Q: The target is the bacterial large ribosomal subunit protein uL14, with the sequence MIQRQSYLNVADNSGAKKVQMIGIPYALRQYVSVGDVVTVTVKEATPNGAAKKGKVYRAVVVRVAKELKRSDGSYIKFDDNAVILLNQYGESLGTRILGPIAREVRNRGFTKIASLAAEVV
The starting binder is a nanobody, numbered here straight along its chain: QVQLVQSGGGLVQAGGSLRLSCAASVRISSIYVMGWYRQAPGKQRELVADIWSDGDTAYADSGKGRFTISRDNAKNTVYLQMNRLKPEDTAVYYCHALLDRRSPREAWGQGTQVTVSS

Modelled complex:
Amino acid sequence: MIQRQSYLNVADNSGAKKVQMIGIPYALRQYVSVGDVVTVTVKEATPNGAAKKGKVYRAVVVRVAKELKRSDGSYIKFDDNAVILLNQYGESLGTRILGPIAREVRNRGFTKIASLAAEVV
Amino acid sequence: QVQLVQSGGGLVQAGGSLRLSCAASVRISSIYVMGWYRQAPGKQRELVADIWSDGDTAYADSGKGRFTISRDNAKNTVYLQMNRLKPEDTAVYYCHALLDRRSPREAWGQGTQVTVSS
Repeated sequence: MIQRQSYLNVADNSGAKKVQMIGIPYALRQYVSVGDVVTVTVKEATPNGAAKKGKVYRAVVVRVAKELKRSDGSYIKFDDNAVILLNQYGESLGTRILGPIAREVRNRGFTKIASLAAEVV
Repeated sequence: QVQLVQSGGGLVQAGGSLRLSCAASVRISSIYVMGWYRQAPGKQRELVADIWSDGDTAYADSGKGRFTISRDNAKNTVYLQMNRLKPEDTAVYYCHALLDRRSPREAWGQGTQVTVSS
């Protein structure tokens, strides 16, 4: 379950390694899921990456560890909770996606992000 | 199309205050998140503050304790109150809206210059 101030992995190559979720509507904190946009602060980052430690970014959730029920009745879950950091244009701050992302990300209109992923599940 | 019209800004001495306004063409209570970005010369545009559809707020460290984001739903306007301004706050400030929870649909204001002199 993703909650307020939860730490999330970063599924892009922006240089950010760990982020903390600091901005979502209160009502969504127990129900944050794939395709949701949140605000995060970077807690761990490589020294030369596009993402900077201590800076705040918008991010889209691309993996959740809690089971996600789909409209066809099937379930999916991932091994972690992960986000992609967004630039000012709503595109990935990094140039590559690391690991799989949920197809809900594409279905909700993040098609450029989905196109960077090797695996959309 | 959602339009965001900014006002406020200008020149102020260090230690001073300014209030930026951003009026939306639709009900702001229906907008998922609005916020303020800023861009200093030669730097990337950075997020300063957010206000969400339920009124919850988030701040970047650079303005925490000095900046306050707020809204007036009746006027469809979001504000950024900036106090104890520093020369490093000098930038063009942009209002931004993300219209839906799970969509890249967005709108930007035209930008307003804030200049803080020493």
Every pose and every ranking discussed here is a model's computed opinion of the interface, not a laboratory measurement. The first mutant carries P104→V, in CDR3. How does it compare with the start?

A: It ranks worse, so the start remains the running best. P104 sits against the target's G109 and F110. With valine there, the model no longer places the side chain with confidence. Both residues are nonpolar, so polarity doesn't explain the drop; proline's rigidity may matter.

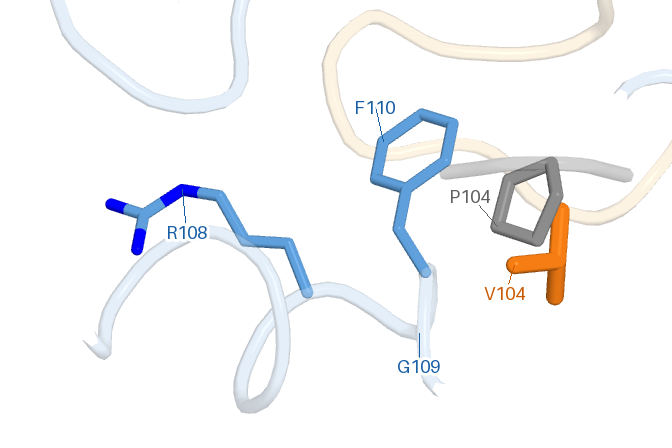
Close-up of P104→V laid onto the earlier design's pose, with the old side chain gray, the new one orange and the target's R108, G109 and F110 blue. Only one of the repeated predictions is pictured each time, with dashes for its possible hydrogen bonds; a bond that most other predictions lack is treated as absent in the text.

Q: Next, two CDR2 mutations together: W52→F and D56→N. What happens?

A: The pair scores above the start, and both mutations are carried forward. F52 keeps W52's contacts with the target's G23, I24 and P25 but gives up V38. D56 had a salt bridge with the target's R29; N56 instead hydrogen-bonds to the backbone of I24 and rests on Y26. A neutral amide may suit this stretch better than a charge, but the two mutations aren't separated, so neither earns the credit alone.

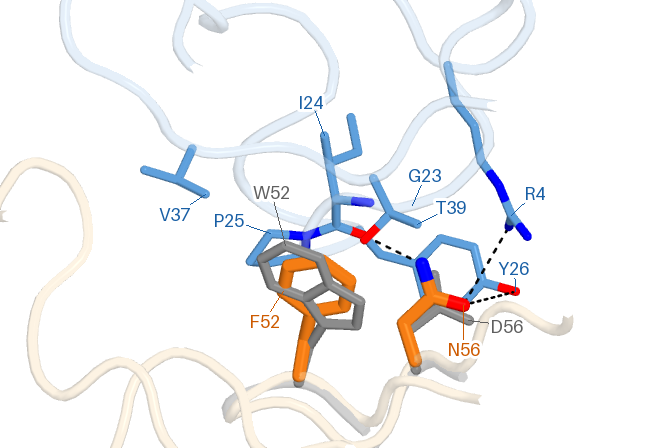
Close-up of W52→F and D56→N with the target's R4, G23, I24, P25, Y26, V37 and T39.

Q: Now F52→V, on that new running best?

A: Predicted affinity falls sharply, and F52 stays. The phenylalanine lies against the target's G23, I24 and P25, while the valine has no position the model trusts. Valine is also hydrophobic, so the likely shortfall is size, or the lost aromatic ring.

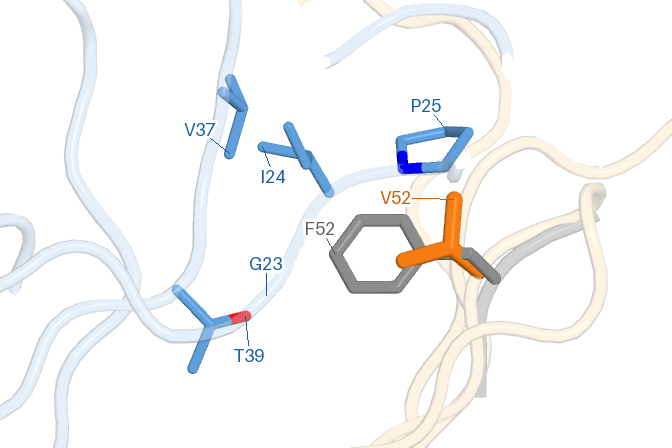
Close-up of F52→V laid onto the earlier design's pose, with the target's G23, I24, P25, V37 and T39.

Q: In CDR3, take D100→L. How does the mutant fare?

A: It comes out far ahead in the prediction and becomes the running best. D100 had no steady contact with the target. L100 reaches V37, R108 and F110, a largely hydrophobic setting where a greasy side chain plausibly fits better than an acid. The neighboring R101 loses its salt bridge with the target's D36, a loss the modelled interface evidently tolerates.

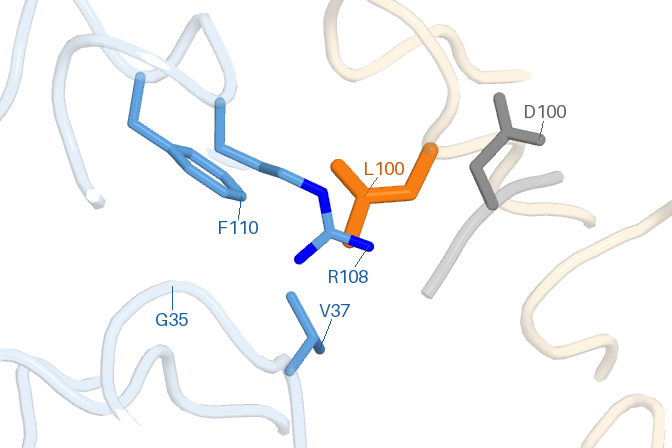
Close-up of D100→L with the target's G35, V37, R108 and F110.

Q: What about D50→R in CDR2?

A: This mutant ranks far worse, so D50 is kept. D50 hydrogen-bonds to the target's T39 and forms a salt bridge with its R58. Arginine would bring like charge towards R58, which probably explains why the model moves the binder into a different pose. There, R50 hydrogen-bonds to the backbone of the target's G35 and R108 and touches F110, but these contacts don't make up the difference.

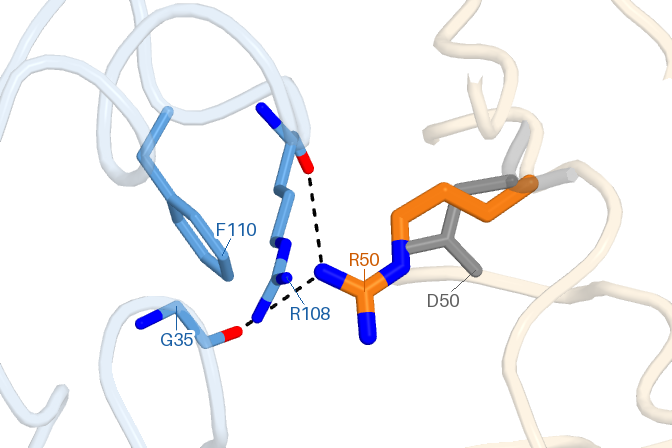
Close-up of D50→R, the old binder laid onto the new pose, with the target's G35, R108 and F110.

Q: And L100→S, at the position that was aspartate in the start?

A: The modelled interface deteriorates badly, and L100 stays. Serine makes no steady contact where leucine touched the target's V37, R108 and F110. R101 regains some contacts, including one with D36, without rescuing the ranking. Serine is small and polar, so it probably can't fill leucine's hydrophobic role.

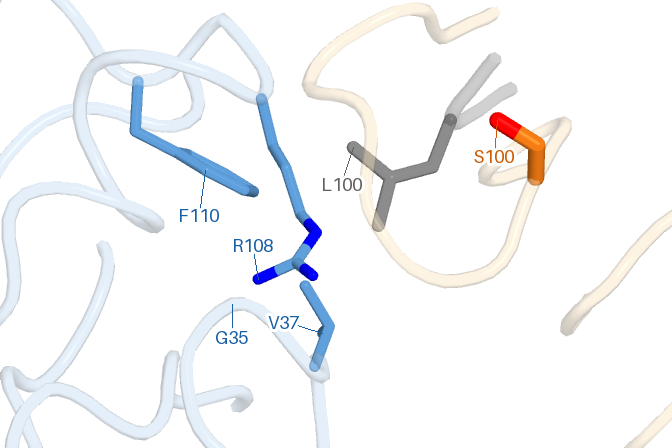
Close-up of L100→S with the target's G35, V37, R108 and F110.

Q: Next, a pair: G35→N in the binder's CDR1 with L98→D in CDR3?

A: Far behind the running best, which is unchanged. L98 rests on the target's V37. D98 instead forms a salt bridge with the target's R58 and a hydrogen bond with its Y26, while the binder's N35 also meets Y26, all in a different pose. Swapping a hydrophobic residue for a charged one probably costs the contact with V37, but the pair can't show which mutation does the damage.

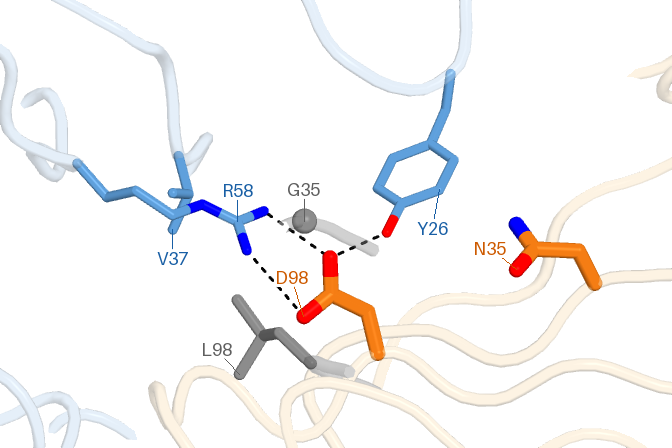
Close-up of L98→D and G35→N with the target's Y26, V37 and R58.

Q: Back to position 50, this time D50→A?

A: Predicted affinity again drops a long way, and D50 remains. Alanine can offer neither the hydrogen bond to the target's T39 nor the salt bridge with R58. In the new pose it merely sits against Y26. Since a neutral residue fails here as well as a positive one, the acid itself seems to be what matters.

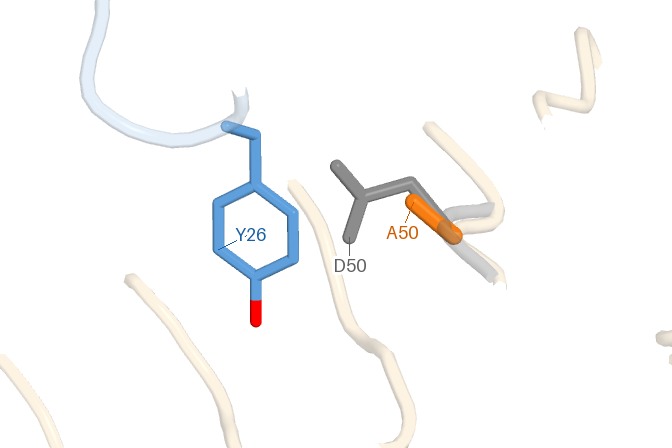
Close-up of D50→A, the old binder laid onto the new pose, with the target's Y26.

Q: Then H96→E in CDR3, which also faces R58?

A: It scores far below the running best, so H96 stays. The histidine's hydrogen bond to the target's R58 becomes a salt bridge, which looks like an upgrade on paper. Yet the pose shifts, and contacts elsewhere disappear: N56 with the backbone of I24, L100 with R108, and E106 with the backbone of G90. D50 already pairs with R58, so a second acid nearby may be unwelcome.

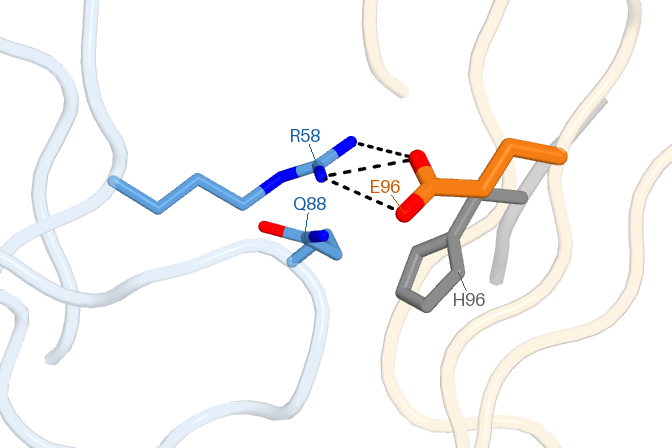
Close-up of H96→E with the target's R58 and Q88.

Q: D54→G, in CDR2?

A: This one ranks better and is the new running best. That is surprising locally, because D54 hydrogen-bonds to the backbone of the target's Y26 and A27, and G54 hardly meets the target at all. Elsewhere, Y37 gains contact with the target's Q88, D50 with R58, and R105 with the backbone of R108, while P104 loses G109 and F110. The acid's charge may have cost more than its hydrogen bonds returned, but the contacts don't settle it.

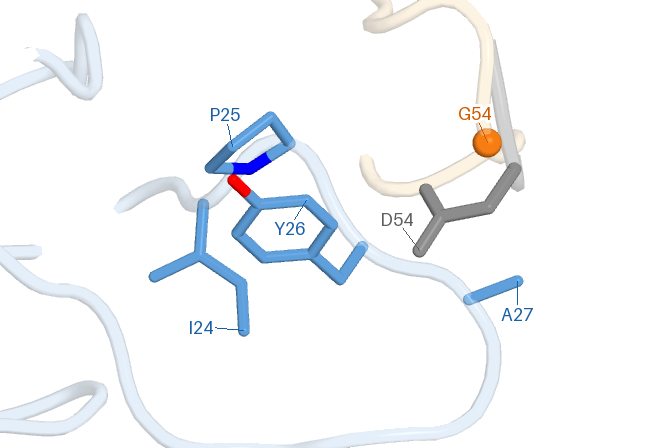
Close-up of D54→G with the target's I24, P25, Y26 and A27.

Q: Position 52 again, with F52→L?

A: Much worse in the prediction, so F52 holds its place. In the running best it spans the target's G23, I24, P25, V38 and T39. Leucine is hydrophobic and larger than valine, yet the model can't settle its position either. That points towards the aromatic ring, not greasiness alone.

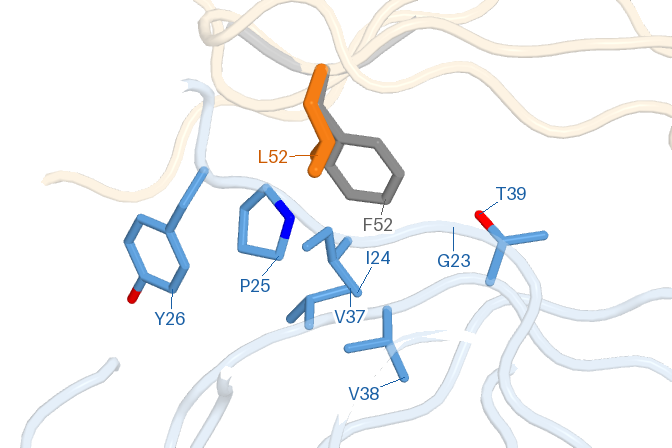
Close-up of F52→L laid onto the earlier design's pose, with the target's G23, I24, P25, Y26, V37, V38 and T39.

Q: Now Y32→L in CDR1 together with A58→L in CDR2?

A: The double mutant falls far behind, and neither mutation is kept. Y32 lies on the target's P25 and V37 and hydrogen-bonds to V37's backbone; A58 touches I22 and T39. Neither leucine is placed confidently. Leucine can't replace the tyrosine's hydrogen bond, and it may be too bulky at 58, but this pair leaves the blame undivided.

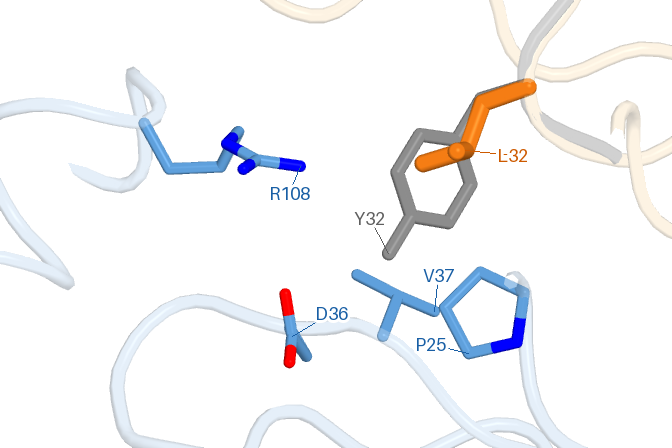
Close-up of Y32→L laid onto the earlier design's pose, with the target's P25, D36, V37 and R108.

Q: S53→N and N56→S, both in CDR2?

A: Level with the running best, which therefore stands. S53 only grazes the target's P25, and N53 has no steady contact. S56 keeps the hydrogen bond to the backbone of I24 but loses the one to Y26. Serine is polar like asparagine, which may be why so little changes.

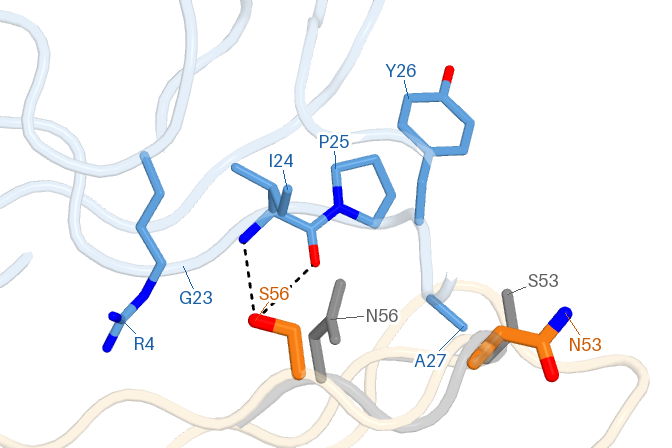
Close-up of N56→S and S53→N with the target's R4, G23, I24, P25, Y26 and A27.

Q: In CDR3, R101→G with E106→T?

A: No real difference, so nothing is carried forward. R101 is only marginally in contact with the target's N107, and G101 is equally marginal beside R108. T106 still rests on Y89, as E106 did. P104 regains G109 and F110, while Y37, D50 and R105 each lose a contact. As a pair, the two changes look tolerable.

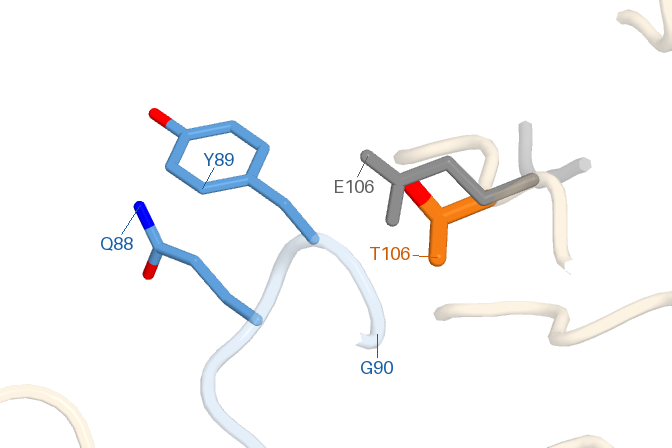
Close-up of E106→T with the target's Q88, Y89 and G90.

Q: Y32→A on its own?

A: The modelled interface is far poorer, and Y32 stays. Alanine has no steady contact, so the packing on the target's P25 and V37 and the hydrogen bond to V37's backbone all go. L100 and R105 also lose contacts with R108. With no other mutation present, the drop belongs to this position: alanine is probably too small, and it lacks the polar group.

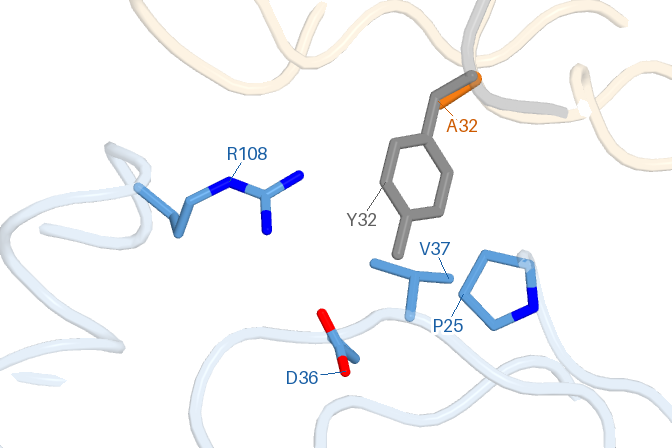
Close-up of Y32→A with the target's P25, D36, V37 and R108.

Q: Y32→L again, now paired with F52→M?

A: Far below the running best, which is unchanged. The model places neither new side chain with confidence. Both replacements are hydrophobic but not aromatic, a plausible weakness, though the pair doesn't reveal how the loss divides.

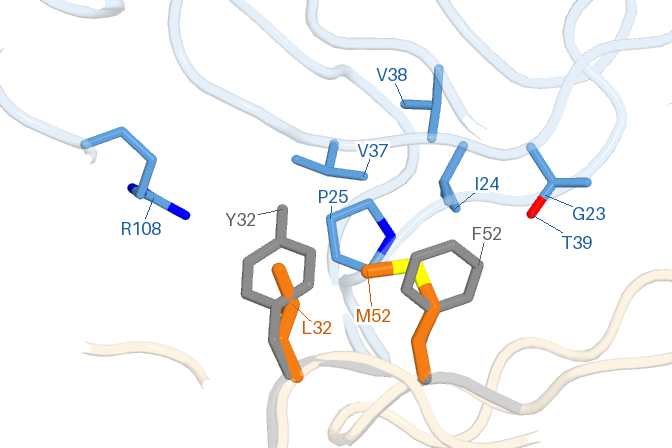
Close-up of F52→M and Y32→L laid onto the earlier design's pose, with the target's G23, I24, P25, V37, V38, T39 and R108.

Q: And Y32→R with R101→E?

A: Predicted affinity falls, though less steeply than with Y32→A. Both mutations are dropped. R32 loses the tyrosine's contacts and ends up near the target's R108, where like charges should repel. L100 loses V37 and R108 as well. E101 makes no steady contact, but its share in the result is unknown.

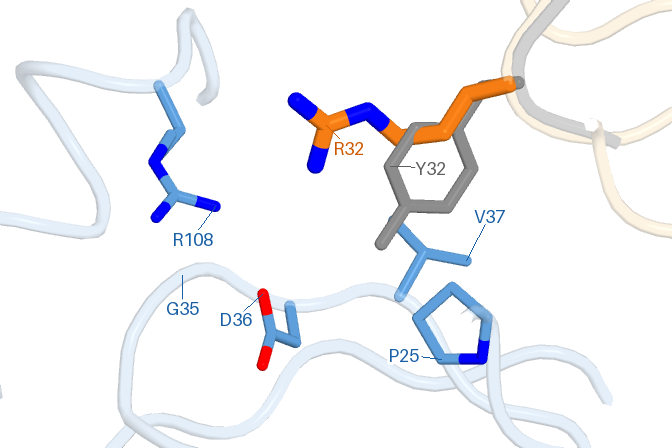
Close-up of Y32→R with the target's P25, G35, D36, V37 and R108.

Q: Y59→R, in CDR2?

A: It ranks far worse, and Y59 is retained. The tyrosine only skims the target's I22 and V56, so its direct contacts don't account for so large a drop. The pose shifts, and Y37, D50 and L100 each lose a contact. A long, charged side chain may simply sit poorly beside those two hydrophobic residues.

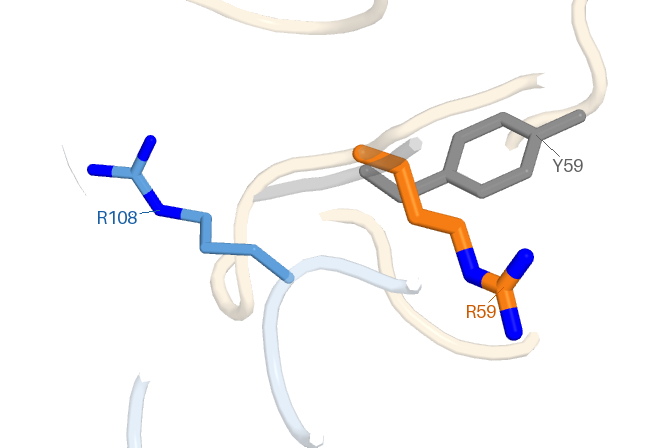
Close-up of Y59→R, the old binder laid onto the new pose, with the target's R108.

Q: G54→I with R101→H?

A: The mutant matches the running best without passing it, so neither mutation is adopted. I54 gains contact with the target's Y26, and N56 with L28, while H101 is as marginal as R101 was. More hydrophobic contact at 54 brings no visible benefit here.

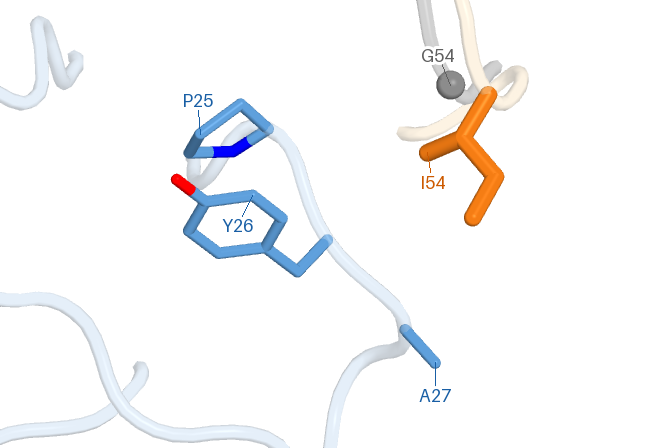
Close-up of G54→I with the target's P25, Y26 and A27.

Q: Which design finishes on top, then?

A: The one carrying W52→F, D56→N, D100→L and D54→G. It ranks far better than the start, with a confidently predicted interface: QVQLVQSGGGLVQAGGSLRLSCAASVRISSIYVMGWYRQAPGKQRELVADIFSGGNTAYADSGKGRFTISRDNAKNTVYLQMNRLKPEDTAVYYCHALLLRRSPREAWGQGTQVTVSS

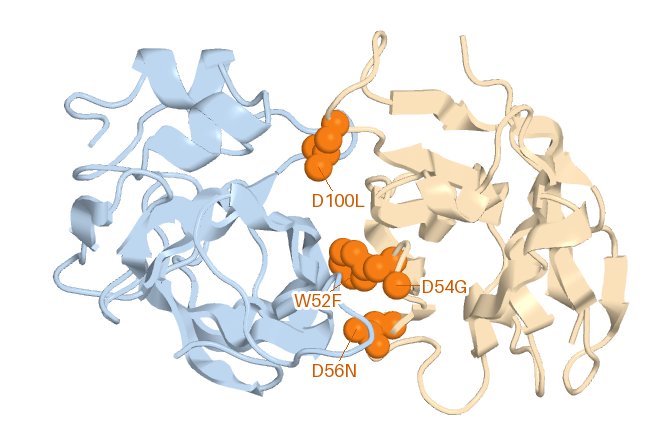
The whole final complex, with the target pale blue, the binder pale orange, and the side chains that differ from the start as orange spheres.

Q: What does this target want from a binder?

A: The predictions favor a hydrophobic and aromatic core with a few well-placed polar contacts. Position 52 wants phenylalanine: valine and leucine each fail alone, and methionine fails in a pair. Position 32 wants tyrosine, for packing on the target's P25 and V37 and a hydrogen bond to V37's backbone; alanine fails alone, leucine and arginine in pairs. Position 100 wants leucine against V37, R108 and F110, not aspartate or serine.

Around the target's R58, the predictions favor keeping D50, since both arginine and alanine fail there, and H96, since glutamate fails despite its salt bridge. L98 on V37 also looks worth keeping, though aspartate was tried there only alongside another mutation.

Some positions are more forgiving. Glycine beats aspartate at 54, and isoleucine there does no harm in its pair. Asparagine and serine both seem acceptable at 56, and 101 and 106 tolerate change, again judging from pairs. P104 is less certain: valine ranked worse in the start, but proline's own contacts come and go in later designs.

What to avoid is arginine at 50 or 59, probably also at 32, and small or polar residues where the hydrophobic core needs filling. An added salt bridge is no guarantee of a better ranking if the pose has to move to make it.